Biochemist: The target is the toxin CcdB from Hyphomicrobium: MRQFDVFAKPSEASRDFAPFVIVLQSDLTMTKTTVVVAPLVLPDRLPEPSRLFPRMHVGETPLVLSTSELAGIGRKQLRQHVTNLSGSRDAIIAALDLLFTGI

The starting design is a 77-residue minibinder: HNEQIKALLEIMEGLLEKARATDSAHAKNSYILQTEHYLGKLLDEYMGTPEYQDHKPRLREVFRQLSAIEHEFYFGN

Predicted complex (target, then binder):
């Protein structure tokens, strides 16, 4: 498991709207018990990406990172690895910087 | 900028009220995404302005409500 790994969302709640989670925790700080993730949500027809809510793709599927919902979940719940979005690193880190510093 | 910031906050508060009130999963997700849209817009356009500081307590409460709804909807049972 590495930072920016994308898994199928383990919770069945709202899976039709948020099919994936992405690992946000750095490889350095990652533990064997829990990991910080955020949902990747299928976009509504709303247009523009923002710094806090960047858009990215899993394959051809567009998704929005719901940066306002960071969750610590059990690593054992993450079973279906899909891809790694390290190519979106700069956008994701900018969103996290905004979230944590408010600047 | 005070009037523009207040207008965005009022829109988001109304969307969050609708998100809490609806029984429709589709509508709830749509209200959440719309709230995210206006929040992102507010931060991108106004966070660097002097007027922004006066609105931070109200914005913090919007953040809290949005995060709570998102947690229940995306990760709750």
């Amino acid at each position: 498991m590495r930072q920016f790994d994308v898994f199928a969302k383990p919770s069945e709640a709202s899976r039709d709207f948020a099919p994936f989670v992405i690992v946000l925790q750095s490889d350095l700080t990652m533990t064997k018990t829990t990991v910080v993730v955020a949902p990747l949500v299928l976009p509504d027809r709303l247009p523009e990406p923002s710094r806090l809510f960047p858009r990215m793709h899993v394959g051809e599927t567009p998704l929005v990172l719901s940066t306002s919902e960071l969750a610590g979940i059990g690593r054992k719940q993450l079973r279906q690895h899909v891809t790694n979005l390290s190519g979106s690193r700069d956008a994701i880190i900018a969103a996290l910087d905004l979230l944590f510093t408010g600047i | 900028h005070n009037e523009q910031i207040k207008a965005l906050l009022e829109i988001m508060e109304g969307l969050l009220e609708k998100a809490r009130a609806t029984d429709s999963a589709h509508a709830k997700n749509s209200y959440i995404l719309q709230t995210e849209h206006y929040l992102g817009k507010l931060l991108d356009e106004y966070m660097g302005t002097p007027e922004y500081q006066d609105h931070k307590p109200r914005l913090r409460e919007v953040f809290r409500q949005l995060s709570a709804i998102e947690h229940e909807f995306y990760f709750g049972n």

How does it sit?

Structural biologist: Mainly on its second and third helices. Helix 2 runs from target Phe17 past Asp44 to Arg51 and Phe53. Helix 3 crosses target Ser68 and Glu69, then presents the binder's aromatic Phe73, Tyr74 and Phe75. These structures and all effects on binding are computed predictions, with no assay behind them.

Biochemist: What do you predict for target engagement with the binder substitutions p.Met47Leu/p.Tyr74Arg/p.Phe75Thr?

Structural biologist: Probably much weaker engagement. Originally, binder Met47 lies in a loop against target Leu98 and Ile103, while binder Tyr74 and Phe75 cover a patch including target Val21, Pro39 and Val41. The mutant cannot be placed reliably. Charged or small polar side chains may suit that greasy patch poorly.

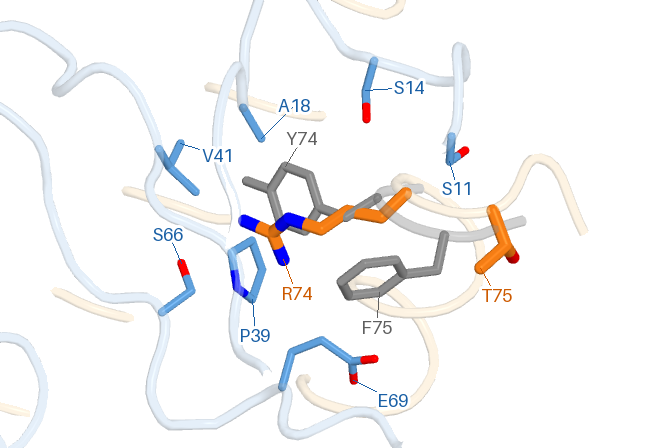
Substitutions p.Tyr74Arg/p.Phe75Thr overlaid on the earlier pose, with old side chains gray, new ones orange, and target residues including Pro39, Val41 and Glu69 blue. Dashes in these pictures mark polar contacts in a single prediction; the discussion ignores those that don't recur across predictions.

Biochemist: Does p.Gly40Trp/p.Glu70Tyr damage binding?

Structural biologist: It does; predicted binding suffers badly. Binder Gly40 in helix 2 grazes target Ser50 and Phe53, and binder Glu70 in helix 3 hydrogen-bonds to target Ser68. No dependable pose emerges, perhaps because the added rings crowd the interface.

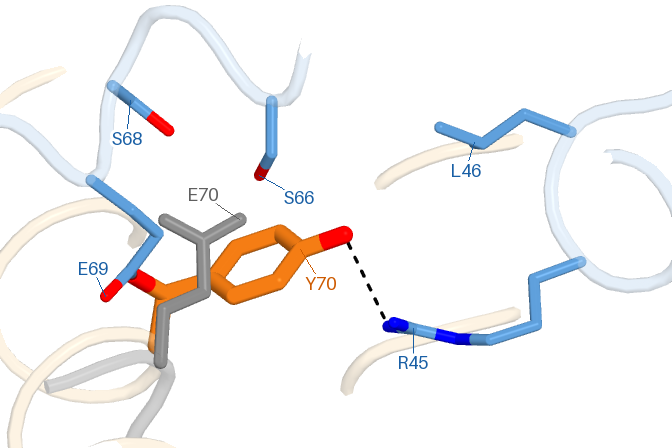
Substitution p.Glu70Tyr near target Ser66, Ser68 and Glu69.

Biochemist: Would p.Ser67Met/p.Glu70Asp make a stronger or weaker binder?

Structural biologist: Much weaker, by prediction, with an uncertain placement. Binder Ser67 in helix 3 hydrogen-bonds to the backbone of target Ser68, and methionine lacks its hydroxyl. Aspartate shortens binder residue 70 while keeping its negative charge, which may still repel target Glu69.

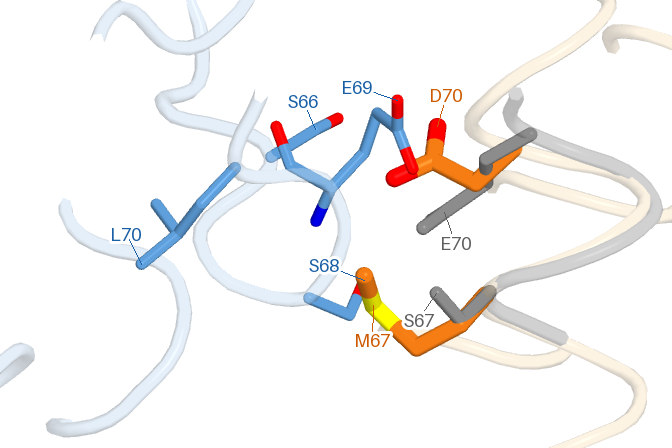
Substitutions p.Ser67Met/p.Glu70Asp overlaid on the earlier pose beside target Ser68 and Glu69.

Biochemist: Would p.Leu43Val/p.Glu70Arg/p.Phe75Ile outcompete the running best?

Structural biologist: No, it is expected to lose heavily. Binder Leu43 in helix 2 rests on target Leu52, and valine has less reach. Isoleucine removes binder Phe75's ring. Arginine could in principle pair with target Glu69, but there is no trustworthy pose to support that.

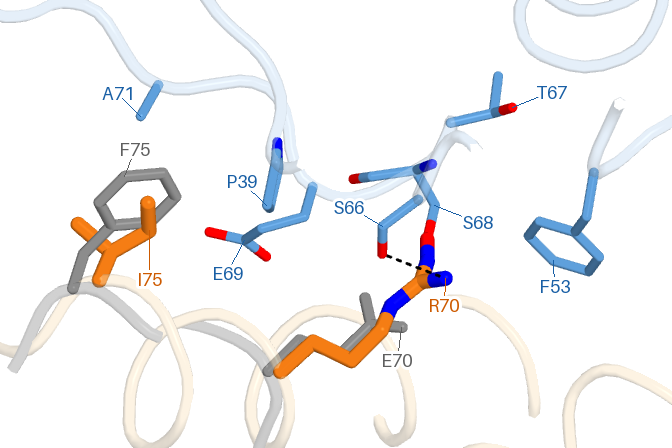
Substitutions p.Glu70Arg/p.Phe75Ile with target Pro39, Ser68, Glu69 and Ala71.

Biochemist: Does the p.Gln34Leu/p.Leu39Met/p.Met47Trp mutant lose affinity?

Structural biologist: Yes, much of its predicted affinity is lost. On binder helix 2, Leu34 meets target Leu46 more fully than glutamine does, and binder Met39 keeps target Leu52 and Phe53. Binder Trp47 hydrogen-bonds to the backbone of target Gly102 but gives up methionine's packing against target Leu98 and Ile103. That lost hydrophobic contact may outweigh the gains.

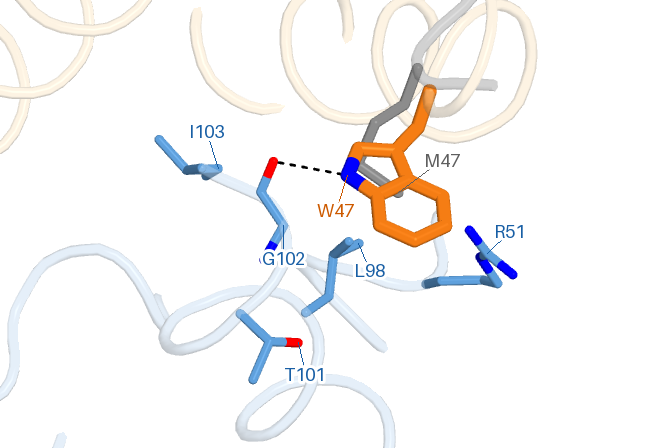
Substitution p.Met47Trp with target Leu98, Gly102 and Ile103.

Biochemist: Predict the consequence of p.Asn29Leu/p.Ser67Pro/p.His71Gln for engagement.

Structural biologist: Probably far weaker engagement. Binder Asn29 in helix 2 leans on target Phe17, while binder Ser67 and His71 hydrogen-bond to target Ser68 and Glu69, respectively. The mutant's contacts are unresolved, but proline may distort helix 3.

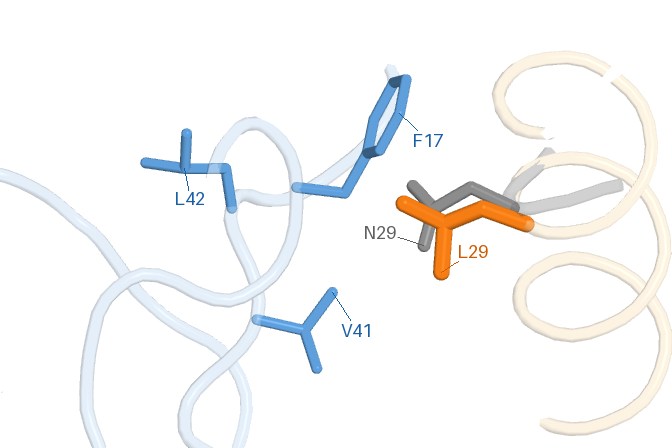
Substitution p.Asn29Leu overlaid on the earlier pose near target Phe17, Val41 and Leu42.

Biochemist: Assess whether p.Asn29Val/p.Gly40Val/p.Glu70Arg damages binding.

Structural biologist: It does, severely, in the prediction, and no clear pose remains. The original residues touch target Phe17, skim target Phe53 and bond to target Ser68, respectively. Valine branches close to the backbone and favors helices only weakly, so it may fit these helix 2 sites poorly.

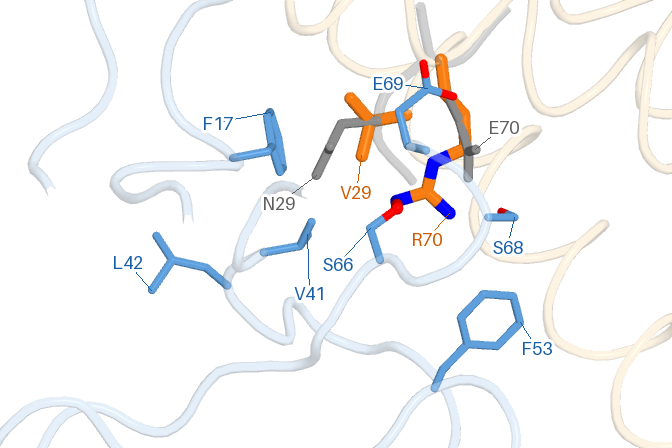
Substitutions p.Asn29Val/p.Glu70Arg with target Phe17, Ser68 and Glu69.

Biochemist: With p.Leu33Gln/p.Glu70Ala/p.Phe75Tyr, would you call the binder stronger or weaker?

Structural biologist: Stronger, as modelled, and this becomes the running best. Binder Gln33 in helix 2 keeps leucine's packing and adds hydrogen bonds to the backbone of target Leu42 and Asp44. Binder Ala70 gives up the bond to target Ser68 but removes a negative charge beside target Glu69. Binder Tyr75 loses target Val21 and Val37, yet bonds to the backbone of target Glu69. Binder Ser67's hydrogen bond also disappears. The new bonds and reduced repulsion plausibly outweigh the losses, though their contributions cannot be separated.

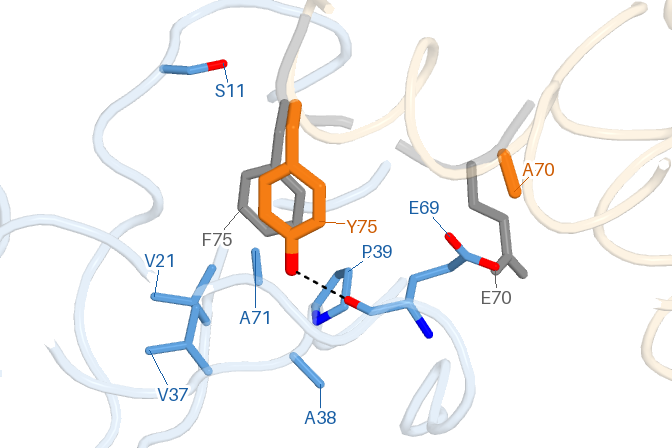
Substitutions p.Glu70Ala/p.Phe75Tyr with target Val21, Val37, Pro39 and Glu69.

Biochemist: Would adding p.Met47Leu/p.Tyr52Phe/p.Ser67Gln outcompete that running best?

Structural biologist: Plausibly not; they are predicted to be evenly matched, so these substitutions are not kept. Binder Leu47 loosens the contact with target Leu98, while binder Phe52 in helix 3 settles against target Ile103. Binder Gln67 restores a bond to the backbone of target Ser68, but binder His71 loses target Ala71. Gains and losses may cancel.

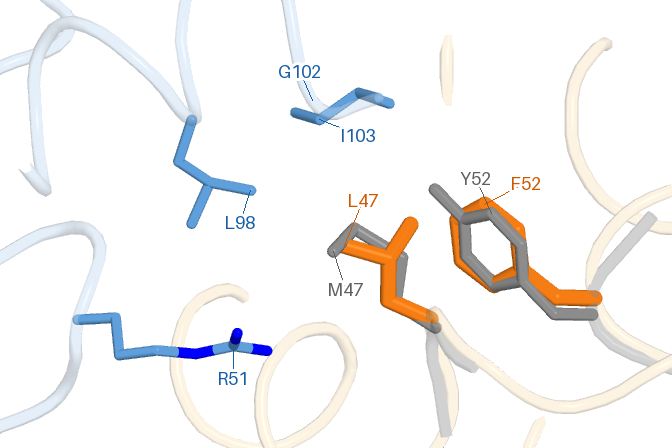
Substitutions p.Met47Leu/p.Tyr52Phe near target Leu98, Gly102 and Ile103.

Biochemist: Does p.Glu36Val/p.Tyr52Ile cost affinity?

Structural biologist: Yes, computed affinity drops sharply. Binder Val36 in helix 2 still touches target Phe53 but cannot make glutamate's hydrogen bond to target Ser66. Binder Ile52 loses tyrosine's light contact with target Ile103. Binder Gln33 also loses its bonds to the target backbone, suggesting a wider disturbance.

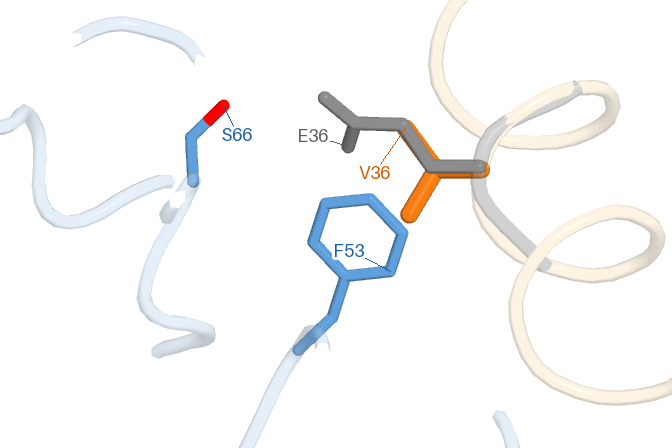
Substitution p.Glu36Val with target Phe53 and Ser66.

Biochemist: What would p.Ala70Gln/p.Phe73Tyr do to engagement?

Structural biologist: Probably weaken it greatly. Binder Ala70 sits against target Glu69, and binder Phe73 against target Ser14 and Phe17. Both replacements add size and polarity, which these sites may not accommodate, although the mutant's placement is too doubtful to tell.

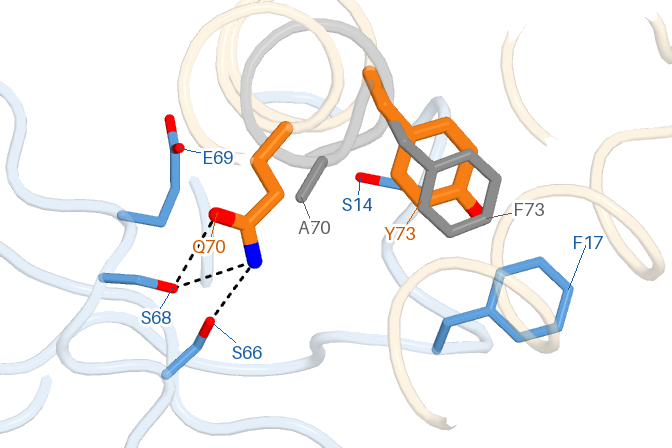
Substitutions p.Ala70Gln/p.Phe73Tyr with target Ser14, Phe17 and Glu69.

Biochemist: Is binding damaged by p.Gln33Val/p.Tyr52Ile/p.Tyr74Trp?

Structural biologist: It is; modelled binding suffers greatly. Binder Trp74 keeps tyrosine's contacts and adds target Ser66. However, binder Val33 loses the bonds to target Leu42 and Asp44, and binder Ile52 has no lasting partner. Despite some new contacts elsewhere, binder Leu39 and Met47 also release target Leu52 and Leu98. A loosened helix 2 and loop may be responsible.

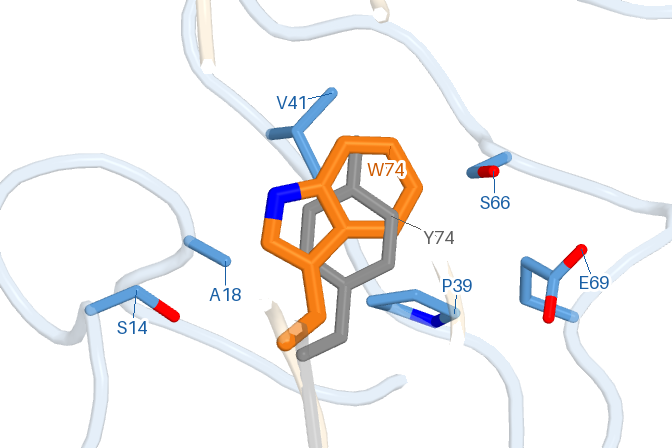
Substitution p.Tyr74Trp with target Ala18, Pro39, Val41 and Ser66.

Biochemist: Would p.Leu66Ile/p.Ser67Met give a stronger or weaker binder?

Structural biologist: Far weaker, in the prediction. Both helix 3 positions only brush the target around Glu69, before and after. Binder Glu36 now lies near the like charge of target Glu69, while binder Met47 gains target Gly102. These contacts don't explain so large a drop.

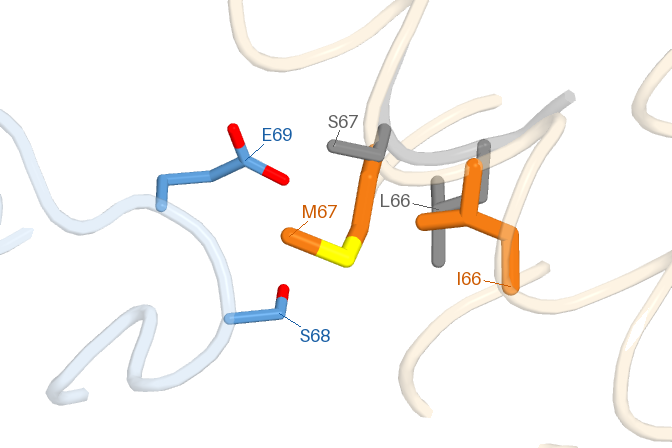
Substitutions p.Leu66Ile/p.Ser67Met beside target Ser68 and Glu69.

Biochemist: Could p.Leu43Arg/p.Phe73Leu outcompete the running best?

Structural biologist: No, it is predicted to lose by a wide margin, with no convincing pose. Arginine puts a charge where binder Leu43 meets hydrophobic target Leu52, and leucine removes the binder ring lying against target Phe17. Either could be costly.

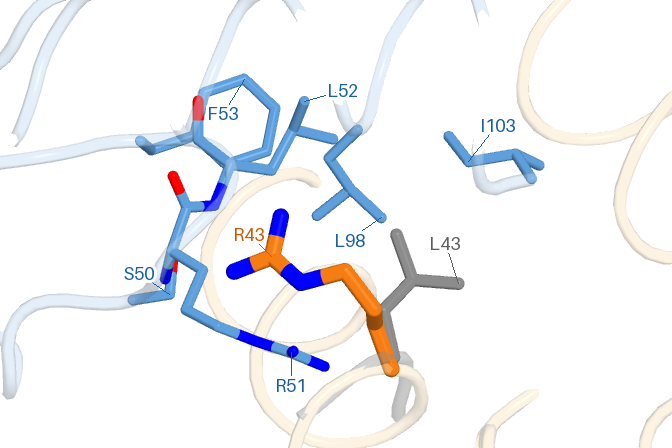
Substitution p.Leu43Arg overlaid on the earlier pose near target Arg51, Leu52 and Ile103.

Biochemist: Does the p.Leu39Ile/p.Asp44Glu/p.Phe73His mutant lose affinity?

Structural biologist: Yes, a large loss is predicted, and its position is unclear. Binder Leu39 nestles against target Leu52 and Phe53, and binder Asp44 in helix 2 forms a salt bridge with target Arg51. Altered branching or length may spoil those fits, while histidine offers target Phe17 a more polar ring.

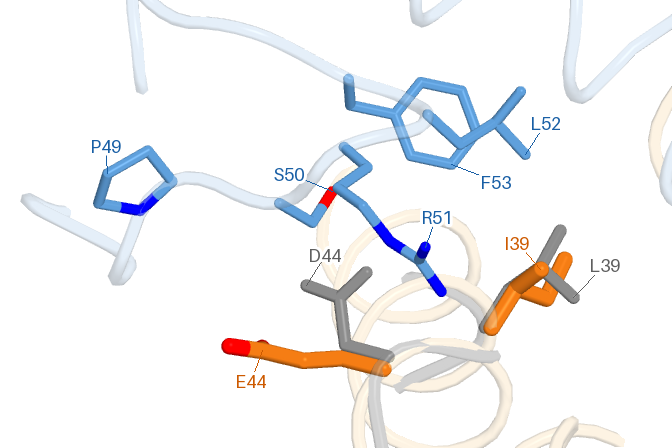
Substitutions p.Leu39Ile/p.Asp44Glu overlaid on the earlier pose with target Arg51, Leu52 and Phe53.

Biochemist: Predict how p.Glu36Gln/p.Ser67Arg affects engagement.

Structural biologist: Probably stronger engagement, making this the running best. Binder Gln36 keeps the contact with target Phe53 and the bond to target Ser66. Binder Arg67 lies against target Ser68 and bonds to its backbone, where serine had only a glancing contact. Binder Met47 and Tyr52 gain contacts with target Gly102, though binder Tyr74 loses target Pro39 and Glu69. Both substitutions make the binder less negative, which may suit target Glu69, although no salt bridge to it appears.

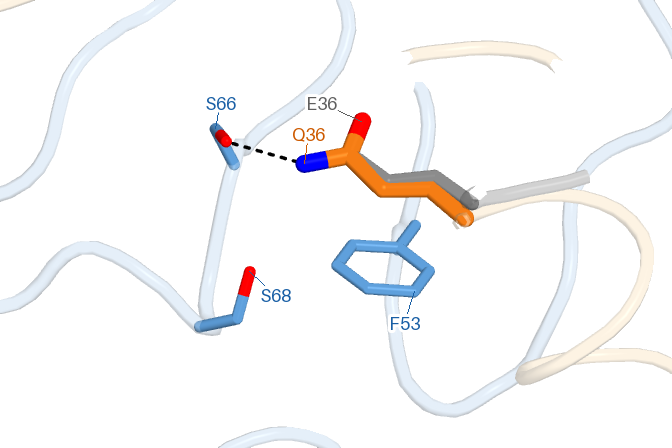
Substitution p.Glu36Gln with target Phe53, Ser66 and Ser68.

Biochemist: Assess whether p.Phe63Tyr/p.Arg67Ala/p.Ala70Leu damages binding.

Structural biologist: It does; expected binding falls steeply, leaving no reliable pose. Tyrosine adds a hydroxyl where binder Phe63, in helix 3, meets hydrophobic target Leu99 and Ile103. Alanine removes arginine's reach to target Ser68, and leucine may crowd target Glu69. Any of these could contribute.

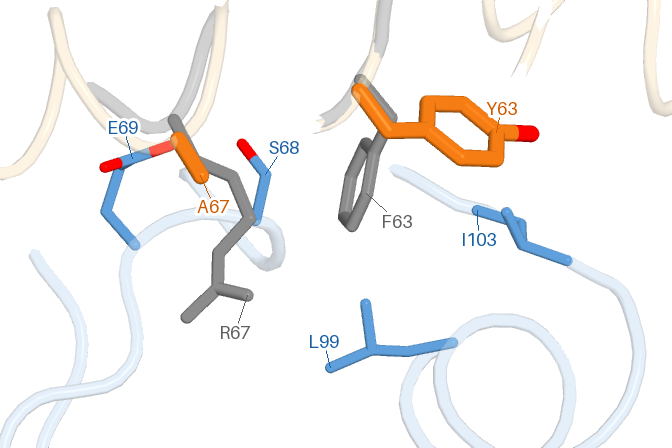
Substitutions p.Phe63Tyr/p.Arg67Ala overlaid on the earlier pose near target Ser68, Leu99 and Ile103.

Biochemist: Which design is best overall?

Structural biologist: The one carrying p.Leu33Gln/p.Glu36Gln/p.Ser67Arg/p.Glu70Ala/p.Phe75Tyr. It is predicted to bind far better than the start, with a confidently modelled interface. Its sequence is: HNEQIKALLEIMEGLLEKARATDSAHAKNSYIQQTQHYLGKLLDEYMGTPEYQDHKPRLREVFRQLRAIAHEFYYGN

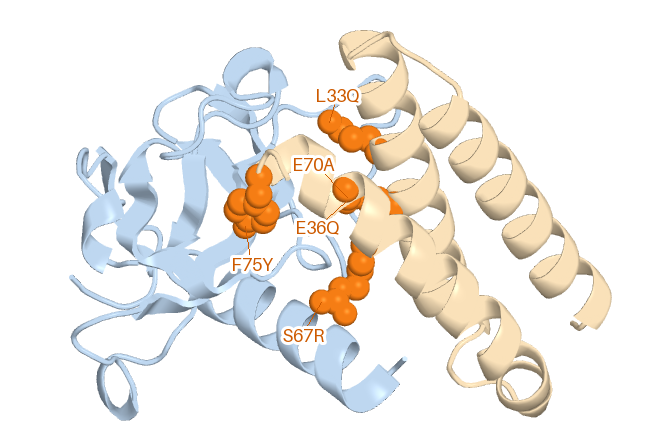
The final complex, with the target pale blue, the binder pale orange and side chains that differ from the start as orange spheres.

Biochemist: What does this target want from a binder?

Structural biologist: The substitutions all come in groups, so individual preferences are inferences. The predictions favor hydrophobic anchors: binder Leu39 and Leu43 against target Leu52, binder Met47 and Phe63 against target Leu98 and Leu99, and binder Phe73 and Tyr74 over target Phe17, Ala18 and Val41.

Around these, they favor side chains that hydrogen-bond to the target's backbone. Binder Gln33 reaches target Leu42 and Asp44, binder Tyr52 reaches target Gly102, and binder Arg67 and Tyr75 reach target Ser68 and Glu69. They also favor keeping binder Asp44 paired with target Arg51, a neutral polar binder Gln36 facing target Ser66, and a small, uncharged binder Ala70 beside target Glu69.

They disfavor mutants with acid or bulk at binder position 70, bulk replacing binder Gly40, proline within helix 3, charge in the hydrophobic contacts, or aromatic rings removed from binder positions 73 to 75.